The target is HicA, the toxin of a toxin-antitoxin pair from Actinomycetes. Its sequence, which may cover just one domain, is: MKPQEYRRIAKLLRRLGCTSRAGRGDHEVWTCGCGRQHRAVLTRPGTISPGVMTDVVKKLTCLPEGWWMK

The binder is an antibody Fv with a heavy chain (HC) and a light chain (LC), starting as: VH: QVQLVQSGAEVKKPGSSVKVSCKASGGNFSIGATSWVRQAPGQGLEYLGYILTIVDTTRYNQKFKGRVTITADKSTSTAYMELSSLRSEDTAVYYCARSYYSDTDATPFAYWGQGTMVTVSS VL: DVVMTQSPLSLPVTLGQPASISCRSSQSLEDSDGETYLYWFQQRPGQSPRRLIYKLSNRDSGVPDRFSGSGSGTDFTLKISRVEAEDVGVYYCMQGIQEPDTFGQGTKLEIK

Co-folded model of the target and the binder:
């Protein structure tokens, strides 16, 4: 998993029907449109580390495989 | 305002299949999820599965895995649930329900169809 | 699967009086995002279910303010402050923390 830019990933998540809200501190909680507990946490702005990106992919199981490589 | 209209009642024989439609009007059909729930006569609610329309992801309750297929047609704003190898215990009212969606949240089972009675008898 | 247990299963209430329905889950419905994934539905006789409360205590649009949800962890309550004739029906709790979604067995509210 390579580092990713927050703006690119956030735009892609929006296009895939995800929604976001403020979490604790500077965190954002991203949810897929199914309304289930498929949640991922991002911190904006800047670069998303490979570890965080791996966790986002694992948590947003409602999205198709490889979605972040678009 | 989201409205969901389901196909009409069906009488089926054991071993056959049934396909129930759920046509949505209003709202965000292409983005949200359509879920399916059934209710046997005099019984409670039982979740079957859902489809997340924008990416066609499906999830099924494992009790029904292999017998339930959920699909959607974005061009007609219609979701479908097909149940195969029908048995008498599959006699129930089948409901579709759609998620609420906004720019800050999505929540399940916000809007419900009128229900479709499926009767399985010899 | 998460088991949802309601009590009472039958609830006769005098018109205008309060009503309280209990729901318990076999595991916590709280998630690390600070939300509690507990939902309440009303089903009037001969009708489809209608969502009343989402994520523990949030009333849906058009739901009267006499309905309120509360609780924490595994123990939850739906309250109706003053029961009206239109409140007759079956009430279900549901958890959305772990697939598959599961419902309580229902509480039938009747006017005595």
């Amino acid at each position: 998993m390579k580092p990713q830019e927050y703006r690119r990933i956030a735009k892609l998540l929006r296009r895939l029907g995800c929604t976001s809200r403020a979490g604790r501190g500077d965190h954002e909680v991203w949810t897929c449109g199914c309304g289930r507990q498929h949640r991922a946490v991002l911190t904006r702005p800047g670069t998303i580390s490979p570890g965080v990106m791996t966790d986002v992919v694992k948590k947003l199981t409602c999205l198709p495989e490889g979605w972040w490589m678009k | 305002q989201v409205q969901l209209v389901q196909s009409g009642a069906e009488v089926k024989k054991p071993g056959s299949s049934v396909k129930v439609s759920c046509k949505a009007s209003g709202g965000n059909f292409s983005i949200g999820a359509t879920s399916w729930v059934r209710q046997a006569p005099g019984q409670g609610l039982e979740y079957l599965g859902y489809i997340l329309t924008i990416v066609d992801t499906t999830r099924y309750n494992q009790k029904f895995k292999g017998r339930v297929t959920i699909t959607a047609d974005k061009s007609t704003s219609t979701a479908y649930m097909e149940l195969s190898s029908l048995r008498s215990e599959d006699t129930a009212v089948y409901y579709c329900a759609r998620s609420y969606y906004s720019d800050t949240d999505a929540t399940p089972f916000a809007y419900w169809g009128q229900g479709t009675m499926v009767t399985v008898s010899s | 699967d998460v088991v949802m247990t309601q009590s009472p299963l039958s609830l006769p209430v005098t018109l205008g009086q309060p009503a309280s329905i209990s729901c318990r889950s076999s595991q916590s419905l709280e998630d690390s995002d600070g939300e509690t994934y507990l939902y309440w539905f009303q089903q009037r006789p001969g009708q489809s279910p209608r969502r009343l409360i989402y994520k523990l205590s949030n009333r849906d649009s058009g739901v009267p303010d006499r309905f309120s949800g509360s609780g924490s962890g595994t123990d939850f309550t739906l309250k109706i402050s003053r029961v009206e004739a239109e409140d007759v029906g079956v009430y279900y709790c549901m958890q959305g923390i772990q697939e598959p979604d599961t419902f309580g067995q229902g509480t039938k509210l009747e006017i005595k």

The site takes in a helix end at Arg14 to Leu16, strands bearing Arg21, Val29, Arg39 and Val41, and loops around Cys34 and Cys62. Numbering runs sequentially along each chain, and residues without an HC or LC tag belong to the target. Every structure and outcome here is a computer prediction, and none has been measured. Each variant is compared with the parent, the best design so far, which is replaced only when a variant beats it.

HC Asp103 hydrogen-bonds through its backbone to Arg14 and Ser20, HC Asp105 does likewise to Thr19, and HC Ala106 rests on Gly33. How does a variant fare with HC aspartate 103 to asparagine, HC aspartate 105 to threonine and HC alanine 106 to tyrosine? It is predicted to fare worse. HC Thr105 bonds to Thr31 and HC Tyr106 stays on Gly33, but HC Asn103 loses its hold and HC Tyr101 lets go of Gly17 and Cys18. Together, the mutations probably shift this loop.

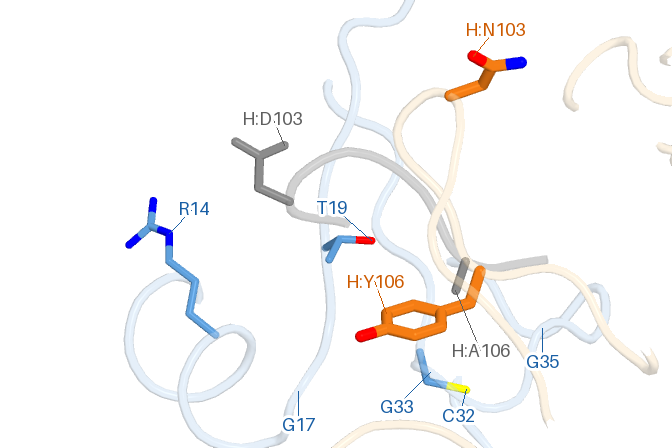
HC alanine 106 to tyrosine and HC aspartate 103 to asparagine near Arg14 and Gly33, with old side chains gray, new ones orange and target residues blue. Throughout, dashed lines are the polar contacts of just the one model drawn; the text goes by what most predictions agree on, which may be fewer bonds.

LC Asp33 forms salt bridges with Arg21 and Arg39. Where does LC aspartate 33 to phenylalanine rank? Above the parent in predicted binding, so it is carried forward. The ring lies against Val29, Arg39 and Val41, while LC Glu35 picks up a salt bridge to Arg39. The two valines and the arginine's hydrocarbon stem likely offer a greasy patch that aspartate cannot use.

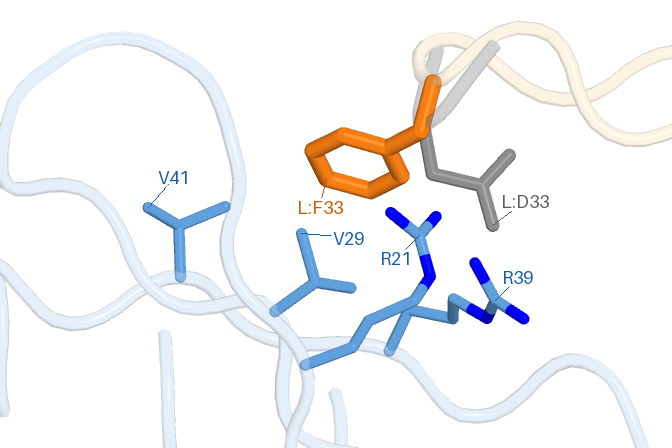
LC aspartate 33 to phenylalanine, with Arg21, Val29, Arg39 and Val41.

LC Phe33 now covers that patch, and LC Gln98 has no lasting contact. Does LC phenylalanine 33 to aspartate, with LC glutamine 98 to glutamate, compromise predicted binding? Yes, it does. LC Asp33 regains its salt bridges but leaves the valines, and LC Glu98 finds no partner. Losing the ring is the likelier cause, since that undoes the previous gain.

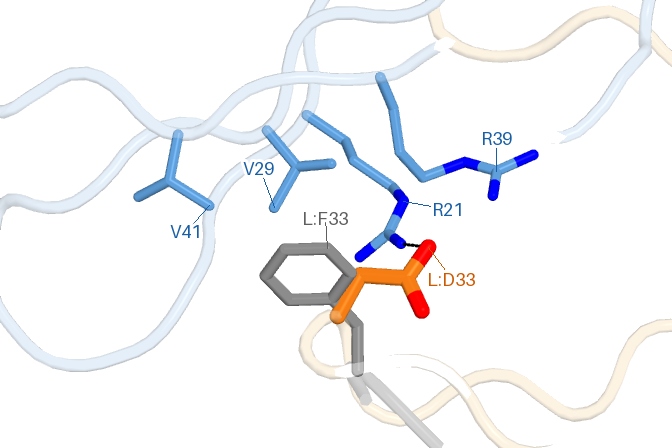
LC phenylalanine 33 to aspartate beside Arg21, Val29, Arg39 and Val41.

HC Val55 sits against Leu16 and Pro64. How does HC valine 55 to tryptophan fare? Worse, in the prediction. Tryptophan touches the same residues, and neighboring HC Ile54 slips off Gly17. The large ring may crowd a spot that valine already fills adequately.

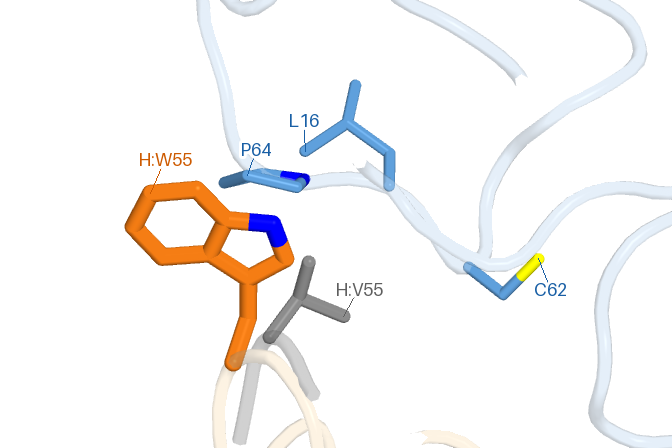
HC valine 55 to tryptophan, with Leu16, Cys62 and Pro64.

Next door, HC Ile54 touches Leu16 and Gly17. Where does HC isoleucine 54 to leucine rank? Level with the parent in computed binding, so isoleucine stays. Leucine keeps Leu16 and gives up Gly17, which suggests that the glycine contact matters little here.

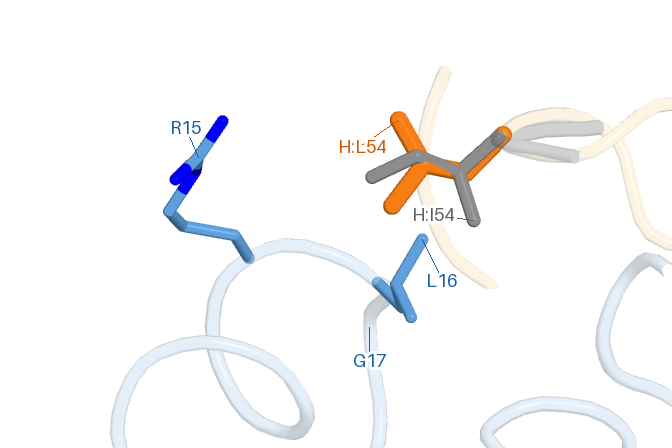
HC isoleucine 54 to leucine near Arg15, Leu16 and Gly17.

HC Ser102 grazes Thr19, HC Thr104 skims Thr19 through Arg21, and HC Ala106 meets Gly33. Do HC serine 102 to tyrosine, HC threonine 104 to aspartate and HC alanine 106 to valine compromise binding? No, the variant is predicted to match the parent, which stays. HC Tyr102 remains peripheral, HC Asp104 leans on Arg21 and HC Val106 adds Gly35. Losses elsewhere, including HC Leu52 against Cys34, may cancel these gains.

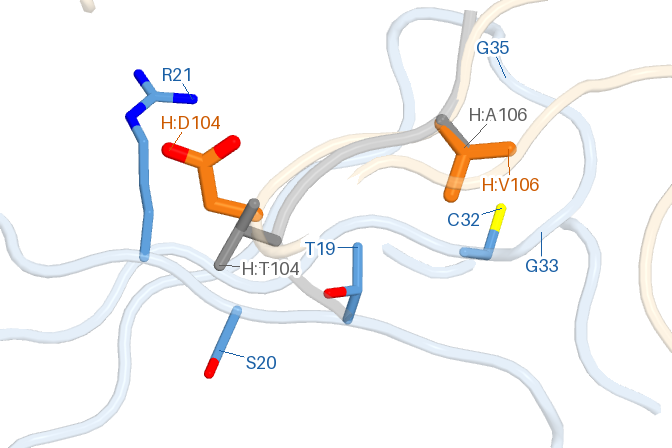
HC alanine 106 to valine and HC threonine 104 to aspartate, with Arg21, Gly33 and Gly35.

HC Val55 contacts Leu16 and Pro64, HC Ala106 contacts Gly33, and LC Glu99 just brushes Arg36 and His38. How do HC valine 55 to isoleucine, HC alanine 106 to histidine and LC glutamate 99 to valine fare together? Far worse, by prediction. The antibody can no longer be placed reliably on the target, so there are no contacts to explain why.

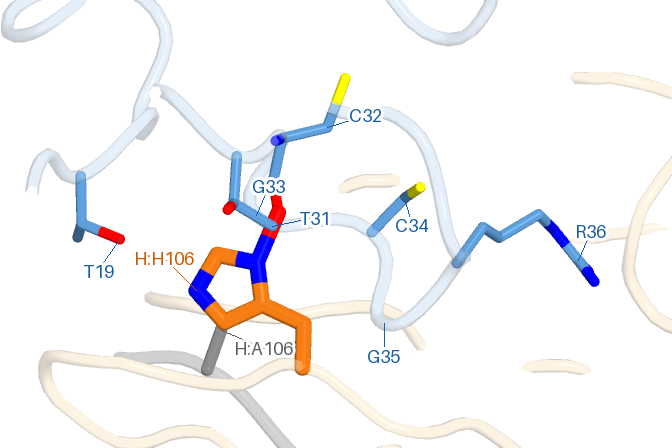
HC alanine 106 to histidine near Thr19, Gly33 and Gly35.

HC Tyr50 lies against Cys34 and Arg36, and LC Asp101 forms a salt bridge with that same arginine. Where does HC tyrosine 50 to methionine plus LC aspartate 101 to arginine rank? Far below the parent in predicted binding. No trustworthy arrangement of the complex emerges. A positive charge facing Arg36 would plausibly repel it, though losing the aromatic ring may also count.

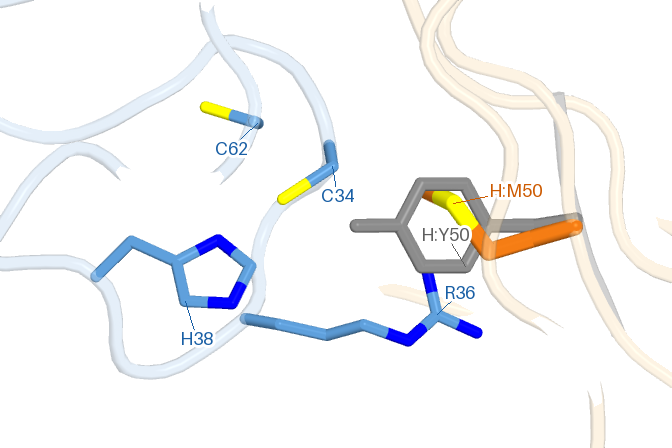
HC tyrosine 50 to methionine, overlaid on the parent's pose, with Cys34, Arg36, His38 and Cys62.

LC Glu35 pairs with Arg21 and Arg39, while LC Tyr37 touches Gln37 and hydrogen-bonds to Arg39. Do LC glutamate 35 to aspartate and LC tyrosine 37 to phenylalanine compromise binding? No, they are a predicted improvement, and both join the parent. LC Asp35 keeps the salt bridges and also nestles against Arg39, LC Phe37 stays on Gln37, and the backbone of LC Phe33 gains a hydrogen bond to Arg21. The shorter acid may let the loop settle closer.

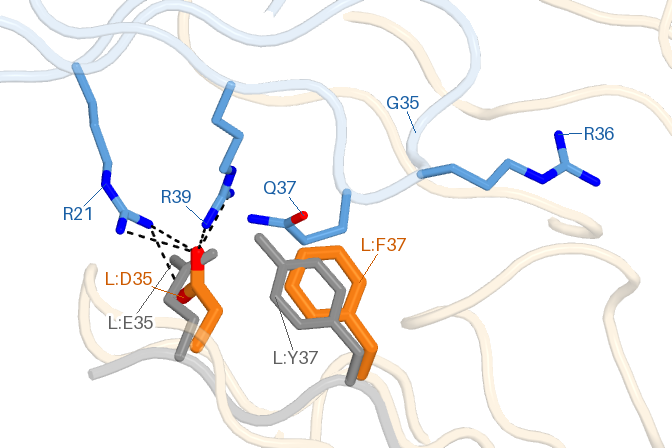
LC tyrosine 37 to phenylalanine and LC glutamate 35 to aspartate, with Arg21, Gln37 and Arg39.

HC Ile31 hardly reaches Gly17, HC Ile54 rests on Leu16, and HC Ser99 grazes Gly33. How does a variant fare with HC isoleucine 31 to lysine, HC isoleucine 54 to valine and HC serine 99 to aspartate? It is predicted to fare better and becomes the parent. HC Lys31 hydrogen-bonds to the Arg14 backbone, HC Val54 keeps Leu16, and HC Asp99 lies loosely along Gly33 through Arg36. LC Asp31 also gains a bond to Gln37. Lysine may suit the exposed carbonyls of a helix end, and aspartate the nearby arginine, but their effects cannot be separated.

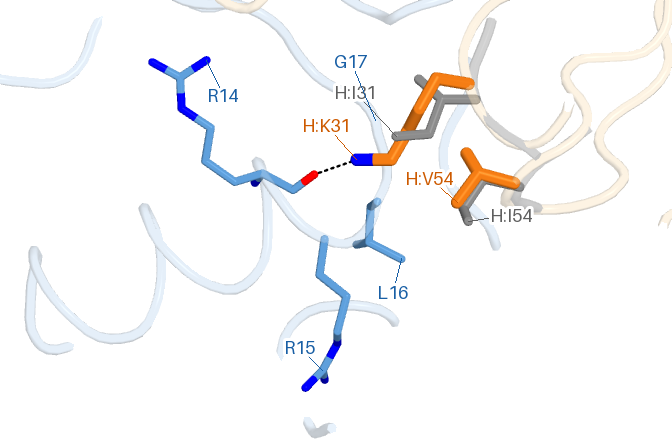
HC isoleucine 54 to valine and HC isoleucine 31 to lysine beside Arg14 through Gly17.

LC Phe37 now lies against Arg36 and Gln37. Where does LC phenylalanine 37 to tyrosine rank? Level with the parent in the prediction, so phenylalanine stays. The hydrogen bond to Arg39 returns, while LC Asp31 loses its bond to Gln37. Either ring seems to serve, pointing to LC Asp35 as the likelier source of the earlier paired gain.

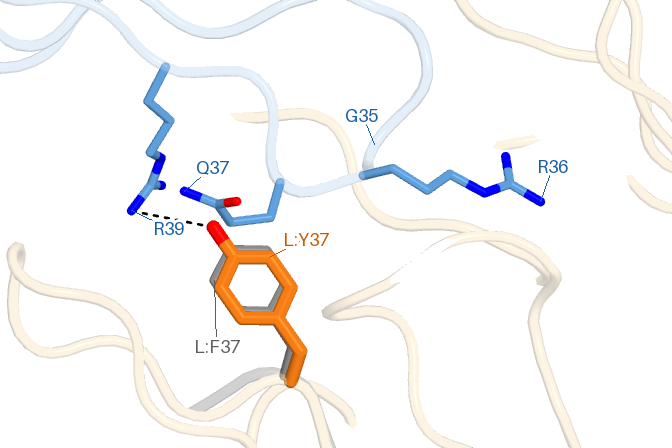
LC phenylalanine 37 to tyrosine, with Arg36, Gln37 and Arg39.

HC Val55 touches Leu16 and Pro64, the HC Asp103 backbone holds Arg14 and Ser20, and LC Tyr39 brushes Gly35. Do HC valine 55 to glutamate, HC aspartate 103 to serine and LC tyrosine 39 to valine compromise predicted binding? Yes, severely. HC Glu55 puts a charge against the same nonpolar pair, HC Ser103 loses Ser20, and LC Val39 makes no stable contact. Any of these could contribute.

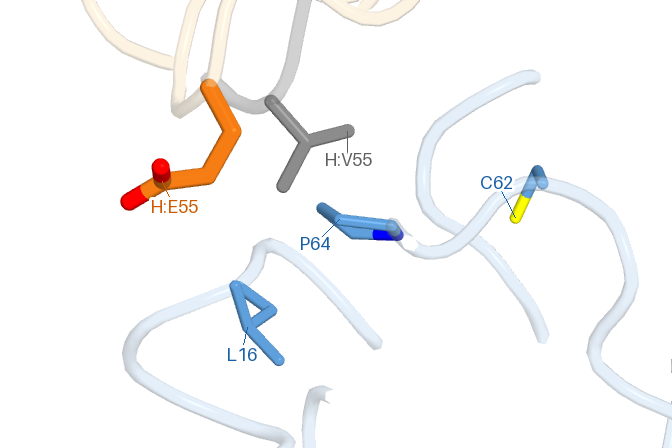
HC valine 55 to glutamate near Leu16, Cys62 and Pro64.

LC Phe33 covers the valine patch, LC Asp35 bridges Arg21 and Arg39, and LC Phe37 meets Arg36 and Gln37. How do LC phenylalanine 33 to aspartate, LC aspartate 35 to glutamate and LC phenylalanine 37 to tyrosine fare? Far worse, as modelled. LC Asp33 pairs only with Arg21, LC Glu35 scarcely reaches it, and LC Tyr37 keeps Gln37. Since the tyrosine alone makes little difference, the lost packing and salt bridges at the other two positions probably explain the drop.

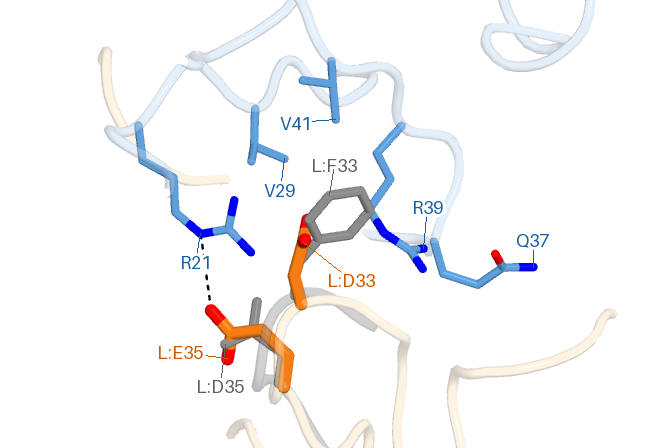
LC phenylalanine 33 to aspartate and LC aspartate 35 to glutamate, with Arg21, Val29, Arg39 and Val41.

With HC Val55 on Leu16 and Pro64, and LC Phe37 on Arg36 and Gln37, where does HC valine 55 to leucine plus LC phenylalanine 37 to tyrosine rank? Below the parent in computed binding. HC Leu55 adds a contact with Leu63, and LC Tyr37 behaves as it does alone. That makes leucine the likely cause: as with tryptophan, extra bulk seems unwelcome here, even when it touches more of the target.

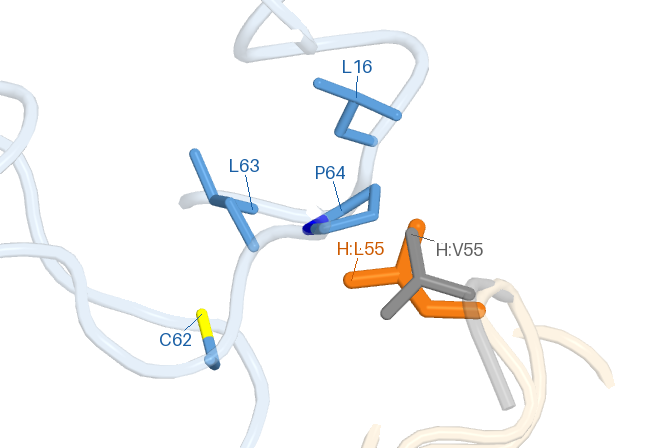
HC valine 55 to leucine beside Leu16, Leu63 and Pro64.

HC Ala106 rests on Gly33, and LC Ile97 on Gln37. Do HC alanine 106 to asparagine and LC isoleucine 97 to glutamine compromise predicted binding? Yes, by a wide margin. HC Asn106 bonds to the Gly33 backbone and reaches Gly35, while LC Gln97 stays on Gln37 and LC Asp31 loses its bond there. These contacts do not explain so large a fall, though burying two polar amides may be costly.

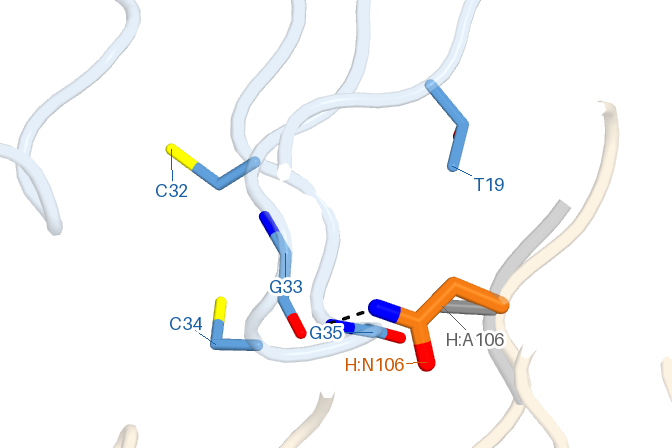
HC alanine 106 to asparagine, with Gly33, Cys34 and Gly35.

HC Tyr50 presses on Cys34 and Arg36, while LC Asp31 bonds to Gln37 and pairs with Arg39. How does HC tyrosine 50 to aspartate with LC aspartate 31 to glutamate fare? It is predicted to fare much worse. HC Asp50 gains a salt bridge to Arg36, but both it and HC Ala33 lose Cys34. LC Glu31 keeps Arg39 and drops Gln37. An extra charge pair apparently cannot repay those losses.

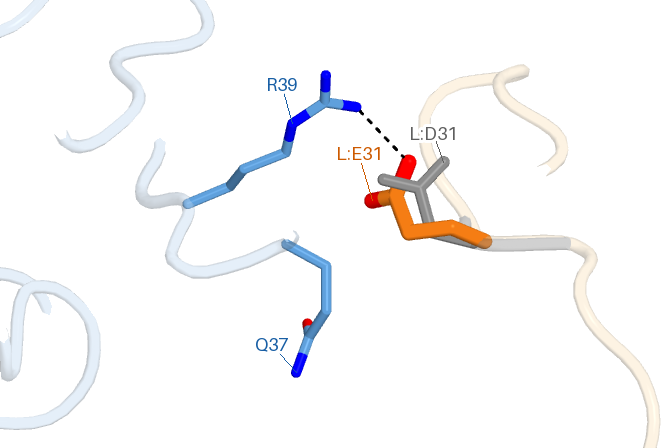
LC aspartate 31 to glutamate near Gln37 and Arg39.

HC Ser35 hydrogen-bonds to Arg36, LC Asp101 pairs with its charge, and HC Tyr101 lies over Gly17 and Thr19. Where do HC serine 35 to aspartate, HC tyrosine 101 to alanine and LC aspartate 101 to glutamine rank together? Far below the parent, by prediction. HC Asp35 takes over the salt bridge and LC Gln101 still touches Arg36, but HC Ala101 holds nothing, and contacts with Arg14, Cys34 and Gly35 are lost elsewhere. Removing the ring, moving the charge, or both may loosen the heavy chain's fit.

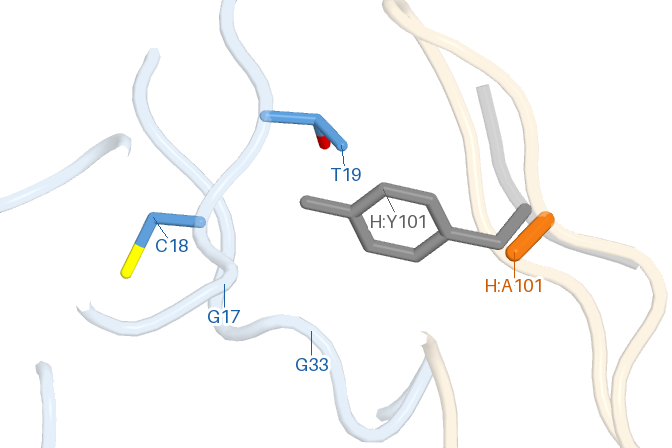
HC tyrosine 101 to alanine, with Gly17, Cys18, Thr19 and Gly33.

The best design overall carries HC Lys31, HC Val54, HC Asp99, LC Phe33, LC Asp35 and LC Phe37. It is predicted to bind far better than the starting antibody, with moderate confidence in the modelled interface. Its sequence is: VH: QVQLVQSGAEVKKPGSSVKVSCKASGGNFSKGATSWVRQAPGQGLEYLGYILTVVDTTRYNQKFKGRVTITADKSTSTAYMELSSLRSEDTAVYYCARDYYSDTDATPFAYWGQGTMVTVSS VL: DVVMTQSPLSLPVTLGQPASISCRSSQSLEDSFGDTFLYWFQQRPGQSPRRLIYKLSNRDSGVPDRFSGSGSGTDFTLKISRVEAEDVGVYYCMQGIQEPDTFGQGTKLEIK

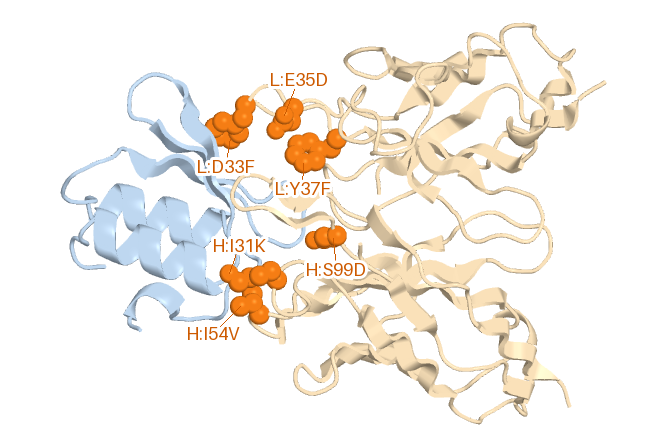
The whole complex, with the target pale blue, the binder pale orange and side chains that differ from the start as orange spheres.

So what does this target want? On the light chain, the predictions favor a ring beside short acids: phenylalanine at LC 33 over Val29, Arg39 and Val41, with aspartates at LC 31 and LC 35 meeting the nearby arginines. LC 37 accepts phenylalanine or tyrosine. Around Cys34 and Arg36, they favor keeping HC Tyr50, HC Ser35 and LC Asp101, and along Arg14 to Ser20, HC Tyr101 and HC Asp103, although these are only ever changed in combinations. Near Leu16, modest hydrophobic side chains suit HC 54, and valine does best at HC 55. HC Lys31 and HC Asp99 are favored as a set with HC Val54.

The predictions argue against extra bulk at HC 55, and against combinations that put a charge there, remove the acid at LC 101 or place large polar residues at HC 106. Above all, despite the site's many arginines, they discourage trading a well-seated aromatic ring for another salt bridge.